Scientist: The target is a PIN domain-containing protein from Chroococcales, possibly just one domain of it. The site combines short helical stretches with loops, including one near the C-terminus.

The target sequence is MLKVLIDTHVFLWYVTNNKQLRDNHKIMINERENLVYLSQASIWEMAIKYSLRKLTFDTPFREFIESQIQINDFQILPLNLLHFEQVAQLPFQHQDPFDRMIIAQAIAENVPVISYDQVFDCYIVKRL

The binder is a nanobody that starts as QVQLQESGGGLVQAGGSLRLSCAASGSISSILNAGWYRQAPGKEREFVAAIYSDGSTLYADSVKGRFTISRDNAKNTVYLQMNSLKPEDTAVYYCAVQVLRNPSLLYWGQGTQVTVSS

This is the structural model for those sequences.
């Protein structure tokens, strides 16, 4: 059983069957024995992009997110004070705030990340 | 709480070798992932090498084949063996250590200077 945190792009590519998601990562997310976490930071990022018209769904925002979490058995990883403390200790103060939070959660929860962004390698999180 | 002690930096001629050490002490049960990063003046901190809790390693392309990361879990120490050093390797080297706690925390060393003269 693998526990893994996916970033926002990986979530969106998976639920839209986008070919940018590599087959090995799709297999990991499809595996029913794996625990796949989606950060509340990713949901927040998608809400911002939706409000800016940079992200659209065929259904209302909440309905889409809830259905995809249920269909794919994703586990929402909520933000808490310990995750915020970890963000405060990260050395790069000018990085994308959503990425910083996902990195902080991966460290605090000791889970690897599926992401195509090399910024995750700056913080010794294992990027699969 | 948790303290990181870096050592092994210094001045070396090009082609030479140095071995950096990063010893973790204090209230720790174990080291999980660990790595080395470096920052040259006026540049962003860059990844050098990582060793993961499963024993796998990752190296930046610029150091692959010249640098080797290793660890001694009994001593809670992470090493970076740097061979065939180049002037471009001149930087402050930082160790980063993920310590098993609840939650797990990432600690950074204060940095050790490595200077490679041509």
């Amino acid at each position: 059983m693998l526990k893994v945190l996916i970033d926002t792009h990986v979530f969106l590519w998976y639920v839209t069957n986008n070919k940018q998601l590599r087959d090995n990562h799709k297999i990991m997310i499809n595996e029913r024995e794996n625990l796949v976490y989606l950060s509340q930071a990713s949901i927040w990022e998608m809400a911002i992009k939706y409000s800016l018209r940079k992200l659209t769904f065929d259904t209302p925002f909440r309905e889409f997110i809830e259905s995809q979490i249920q269909i794919n058995d994703f586990q929402i990883l909520p933000l808490n004070l310990l995750h915020f403390e970890q963000v405060a200790q990260l050395p790069f103060q000018h990085q994308d705030p959503f990425d910083r939070m996902i990195i902080a959660q991966a460290i605090a929860e000791n889970v690897p990340v599926i992401s195509y962004d090399q910024v995750f390698d700056c913080y010794i999180v294992k990027r699969l | 709480q948790v303290q990181l002690q870096e050592s092994g930096g210094g001045l070396v001629q090009a082609g030479g070798s140095l071995r950096l050490s990063c010893a973790a002490s204090g209230s720790i049960s174990s080291i999980l992932n660990a790595g080395w990063y470096r920052q040259a003046p006026g540049k962003e901190r860059e990844f050098v090498a990582a060793i993961y809790s499963d024993g796998s390693t990752l190296y930046a392309d610029s150091v692959k084949g010249r640098f080797t990361i290793s660890r001694d879990n009994a001593k809670n120490t992470v090493y970076l063996q740097m061979n065939s050093l180049k002037p471009e390797d001149t930087a402050v080297y930082y160790c980063a250590v993920q310590v098993l706690r609840n939650p797990s925390l990432l600690y950074w060393g204060q940095g050790t200077q490595v200077t490679v003269s041509s």

How do they meet?

Colleague: The structures and outcomes here are all computed predictions, with no binding measurements behind them. Numbering is sequential along each chain, not by an antibody scheme. The binder's CDR3 lies against target L82, I107, A108 and N110, while CDR1 reaches N110 and I124. CDR2 meets target D121 through K126, and the framework touches that stretch and P91.

Scientist: Each swap changes the binder, and each step is compared with the working design, the best so far. What does L32→N do? This CDR1 leucine rests against target N110.

Colleague: Predicted binding is improved, and N32 enters the working design. It hydrogen-bonds to target N110, which binder L100 now also touches. A polar partner probably suits that amide better than a hydrocarbon does.

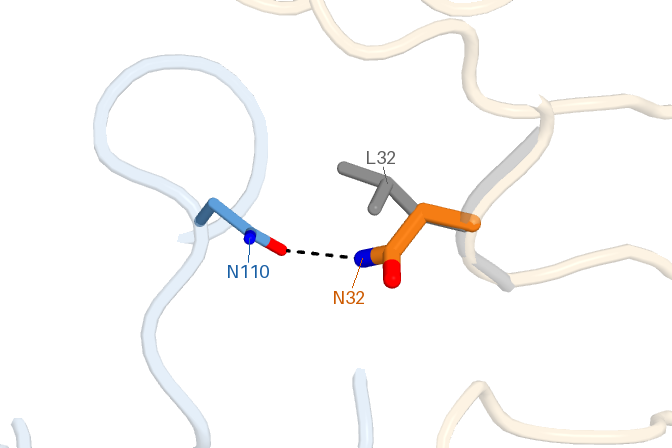
L32→N beside target N110, with the old side chain gray, the new one orange and the target blue. Dashes in these pictures mark polar contacts in a single prediction; the text counts only contacts that most of the models share.

Scientist: In CDR2, Y52 lies against target I124 and K126. What about Y52→R?

Colleague: Predicted binding is greatly reduced, so tyrosine stays. No reliable pose emerges, leaving no contacts to explain why.

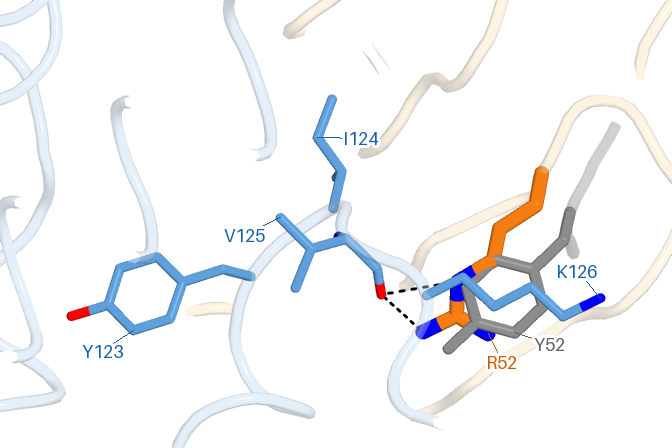
Y52→R with target Y123, I124, V125 and K126.

Scientist: And D54→N, where the CDR2 aspartate forms a salt bridge with target K126?

Colleague: The predicted effect is strongly negative, and the binder's placement becomes uncertain. Asparagine is similar in size but neutral, so the charge probably matters. D54 is kept.

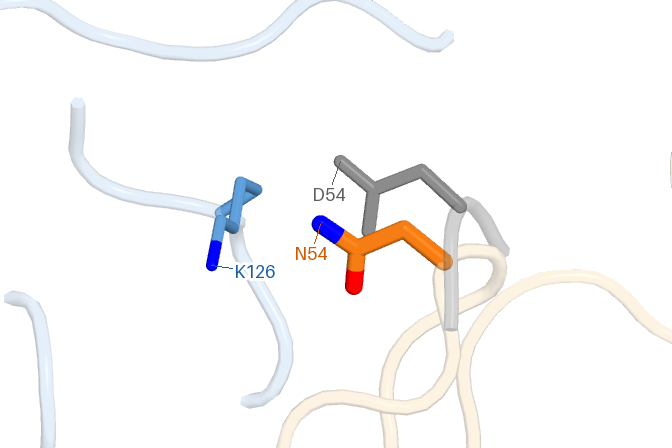
D54→N with target K126.

Scientist: S104 in CDR3 makes a backbone-to-backbone hydrogen bond with target A108. How does S104→L fare?

Colleague: Predicted binding is sharply reduced, and serine remains. The complex has no dependable arrangement. Leucine offers the same backbone groups, so its bulk may be the difficulty.

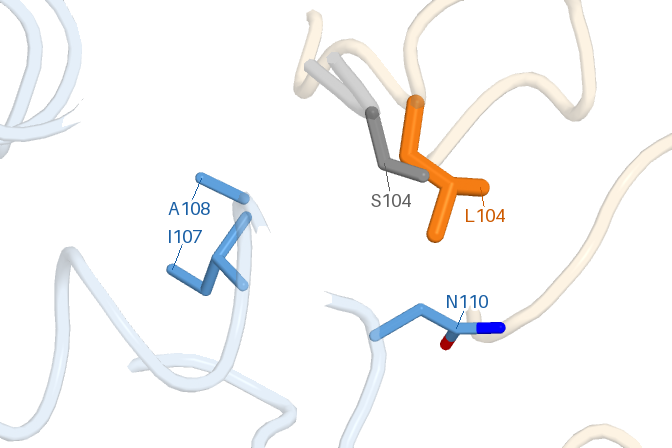
S104→L laid onto the earlier design's pose, with target I107, A108 and N110.

Scientist: Back in CDR1, N32 hydrogen-bonds to target N110. What happens with N32→H?

Colleague: Predicted binding is essentially unchanged, so N32 stays. Histidine keeps the bond and also leans on target N110, suggesting that polar pairing matters more here than extra surface.

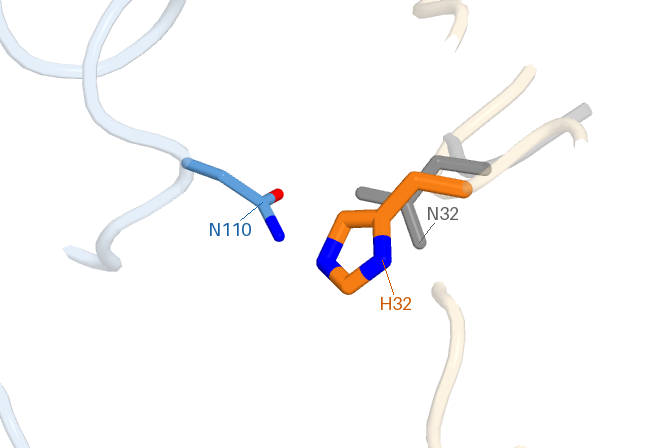
N32→H with target N110.

Scientist: What of P103→V + S104→W in CDR3? The proline touches target L82 and A108, and the serine bonds to the A108 backbone.

Colleague: Together they have a large negative predicted effect and are dropped. The pose is unresolved. Lost proline rigidity or added tryptophan bulk could be responsible, but this step cannot separate them.

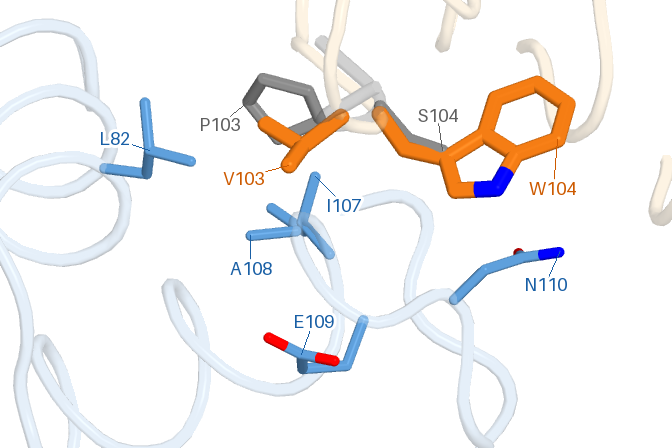
P103→V + S104→W with target L82 and I107 through N110.

Scientist: Next along CDR3, L105 only grazes target Q86. What does L105→P give?

Colleague: Reduced predicted binding, so leucine stays. There is no trustworthy pose. Proline restricts the backbone and removes its amide hydrogen, which might disturb the loop's shape.

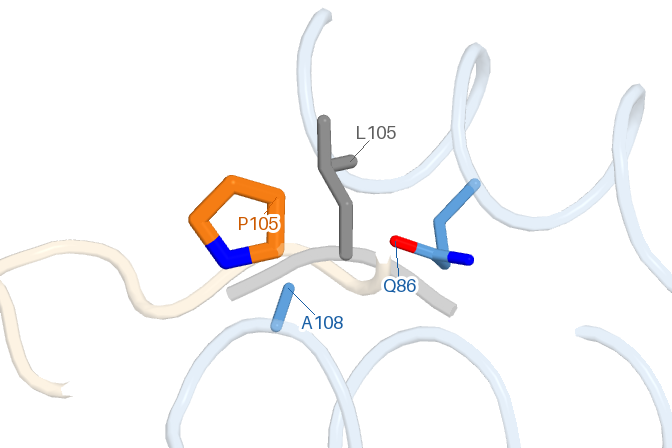
L105→P with target Q86 and A108.

Scientist: In CDR2, L58 sits against target D121. How about L58→N?

Colleague: Predicted binding is greatly improved, and N58 joins the working design. It still touches target D121 and adds a hydrogen bond to its backbone. Binder Y37 gains contact with target P91 and Q93, and the backbone of binder F47 bonds to Q93. Binder Y37 and L106 stop packing against target C122 and I107, respectively. The amide probably satisfies a backbone group that leucine cannot, and may help the framework settle.

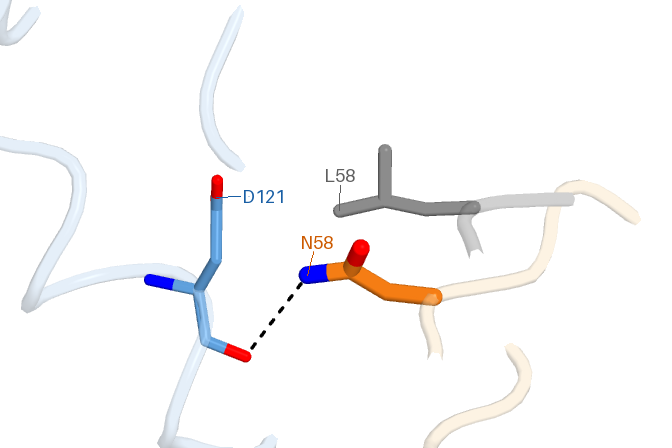
L58→N with target D121.

Scientist: A50, also in CDR2, has only faint contact with target I124. What follows from A50→G?

Colleague: The predicted effect is strongly negative, so alanine is retained. Glycine makes no consistent contact. Binder N33 loses its bond to the target I124 backbone, while binder Y37 and N58 lose packing against target Q93 and D121. The methyl group may support its neighbours, or glycine may loosen the strand.

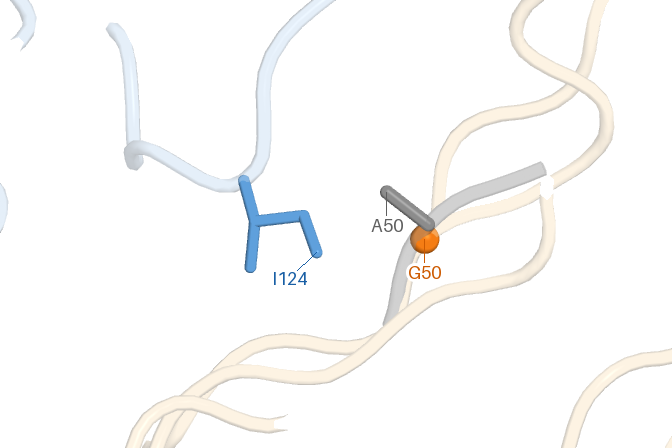
A50→G with target I124.

Scientist: G35 in CDR1 also just brushes target I124. And G35→V?

Colleague: Predicted binding is reduced, and glycine stays. Valine presses against target I124, and binder Y52 trades contact there for a bond to the target V125 backbone. Binder L106 and W108 lose hydrogen bonds to target Q86 and Q89. The added volume plausibly shifts the binder.

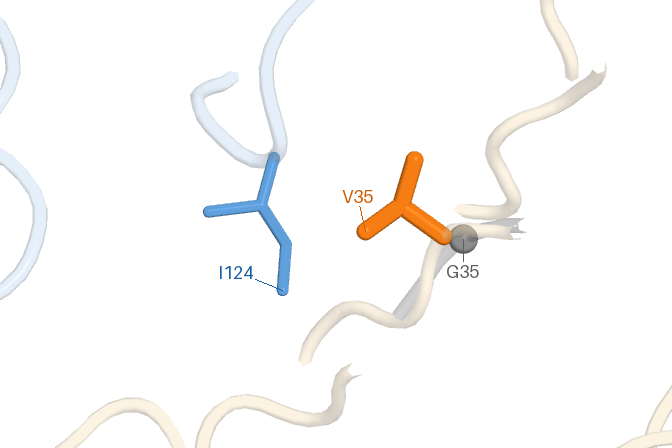
G35→V with target I124.

Scientist: Q98 in CDR3 rests on target I107 and hydrogen-bonds to its backbone and to target N110. What does Q98→N do?

Colleague: Its predicted effect is negative, so glutamine remains. Asparagine only skims target I107, N110 and I124. With one methylene fewer, its amide probably falls short of those partners.

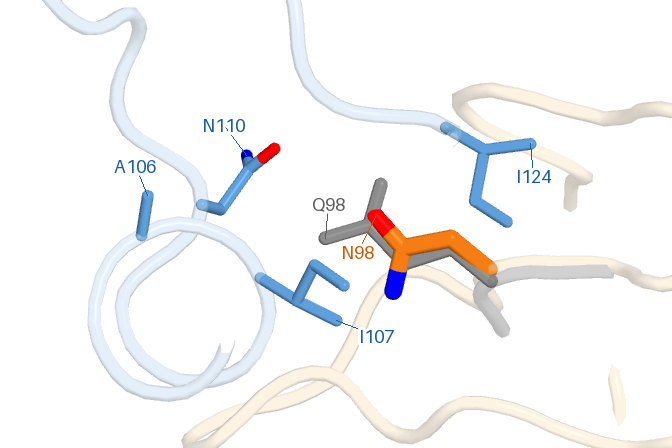
Q98→N with target A106, I107, N110 and I124.

Scientist: And Q98→Y, replacing that same link to target I107 and N110?

Colleague: Predicted binding is greatly reduced, and Q98 again stays. Tyrosine contacts target I107 and I124 without glutamine's hydrogen bonds. Binder Y37 and A50 gain packing on target I124, but binder N33 loses its hold there. Nonpolar contact apparently cannot replace the polar links.

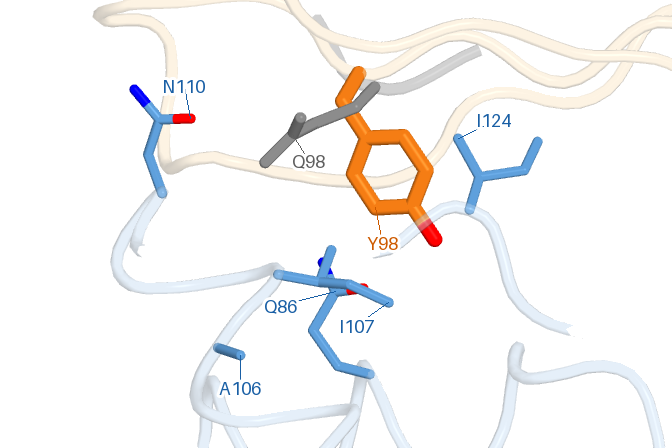
Q98→Y with target Q86, A106, I107, N110 and I124.

Scientist: Returning to A50 and its light touch on target I124, what about A50→K?

Colleague: The predicted effect is large and negative, so it is not kept. Lysine bonds to the backbone of target D121, Y123 and V125 and lies against D121 and I124. Yet binder N33 loses target I124, and binder Y37 loses target Q93. Glycine also costs N33 its bond, so alanine may be the size that preserves it.

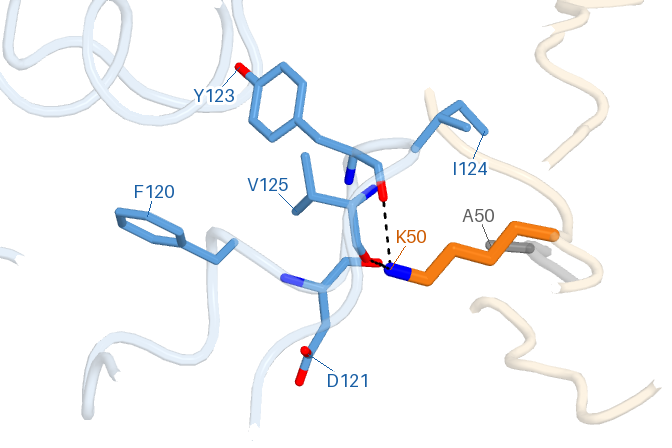
A50→K with target F120, D121, Y123, I124 and V125.

Scientist: How does S56→D + S104→Y turn out? S56 in CDR2 hydrogen-bonds to target K126, and S104 pairs with the target A108 backbone.

Colleague: Predicted binding is reduced, and both serines stay. D56 forms a salt bridge with target K126, while Y104 keeps the backbone bond and touches target A108 and N110. However, binder Y37, Y52 and N58 lose packing against target Q93, I124 and D121, respectively. Those losses may outweigh the gains, though neither swap can be singled out.

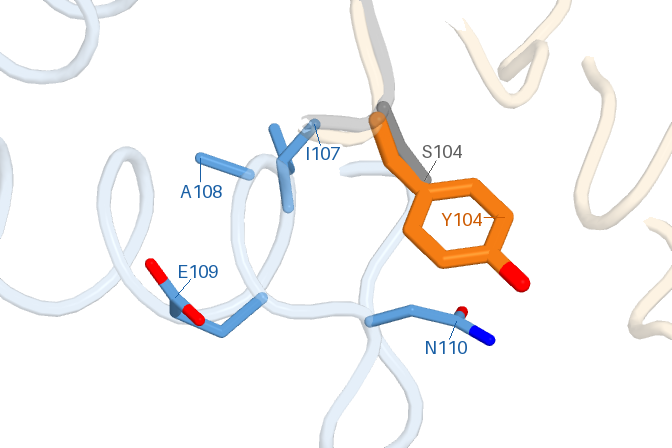
S104→Y with target I107, A108, E109 and N110.

Scientist: Consider N33→W + Y52→Q. N33 in CDR1 touches target I124 and bonds to its backbone. Y52 now bonds to the target Y123 backbone and lies along I124, V125 and K126.

Colleague: Predicted binding is sharply reduced, and the pair is discarded. No credible pose appears. Both swaps alter the grip on the same loop, so either could be the cause.

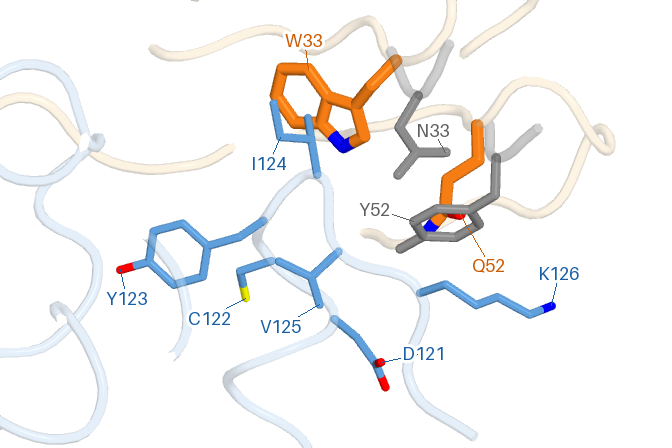
N33→W + Y52→Q with target D121 through K126.

Scientist: What about Y52→R + L105→E? Y52 has those same contacts, and L105 hardly reaches target Q86.

Colleague: The predicted effect is positive, and both are kept. R52 hydrogen-bonds to the backbone of target D121, Y123, I124 and V125 and rests against V125 and K126. E105 still only grazes target Q86. Binder F47 replaces Y37 against target Q93, and binder L106 loses contacts with target Q86 and I124. Arginine's donors plausibly suit exposed backbone carbonyls. But Y52→R alone has a strongly negative predicted effect in the earlier design, so its value seems to depend on N58, E105 or both.

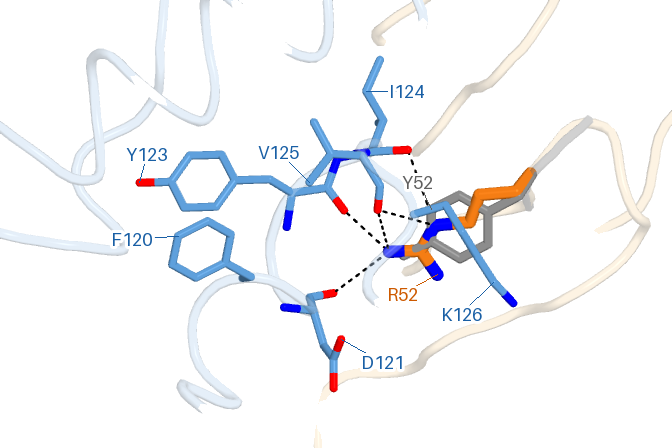
Y52→R with target F120, D121 and Y123 through K126.

Scientist: Which design is best overall?

Colleague: The one carrying L32→N + Y52→R + L58→N + L105→E. Its predicted binding is greatly improved over the start, and its interface is modelled with confidence.

Its sequence is QVQLQESGGGLVQAGGSLRLSCAASGSISSINNAGWYRQAPGKEREFVAAIRSDGSTNYADSVKGRFTISRDNAKNTVYLQMNSLKPEDTAVYYCAVQVLRNPSELYWGQGTQVTVSS

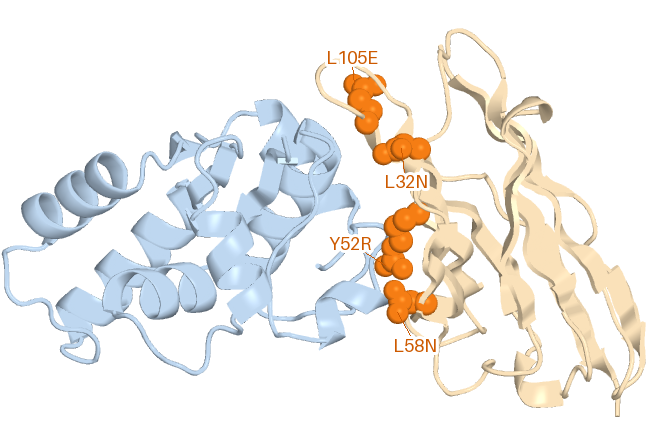
The whole final complex, with the target pale blue, the binder pale orange and side chains that differ from the start as orange spheres.

Scientist: So what does this target want from a binder?

Colleague: The predictions favor well-placed polar groups along target D121 through K126. On the binder, that means asparagine at 33 and 58, a negative charge at 54 with S56 nearby, and arginine at 52, though only as seen alongside N58 and E105. Around target I107 and N110, they favor a hydrogen-bonding residue at binder position 32 and glutamine's reach at 98. Binder Y37, F47, P103, L106 and W108 supply the surrounding packing.

They also favor keeping binder G35, A50 and S104 as they are. The changes to avoid are added bulk at those positions, glycine at 50, proline at 105, and swaps that gain local contact at the cost of the hydrogen bonds from N33 or Q98.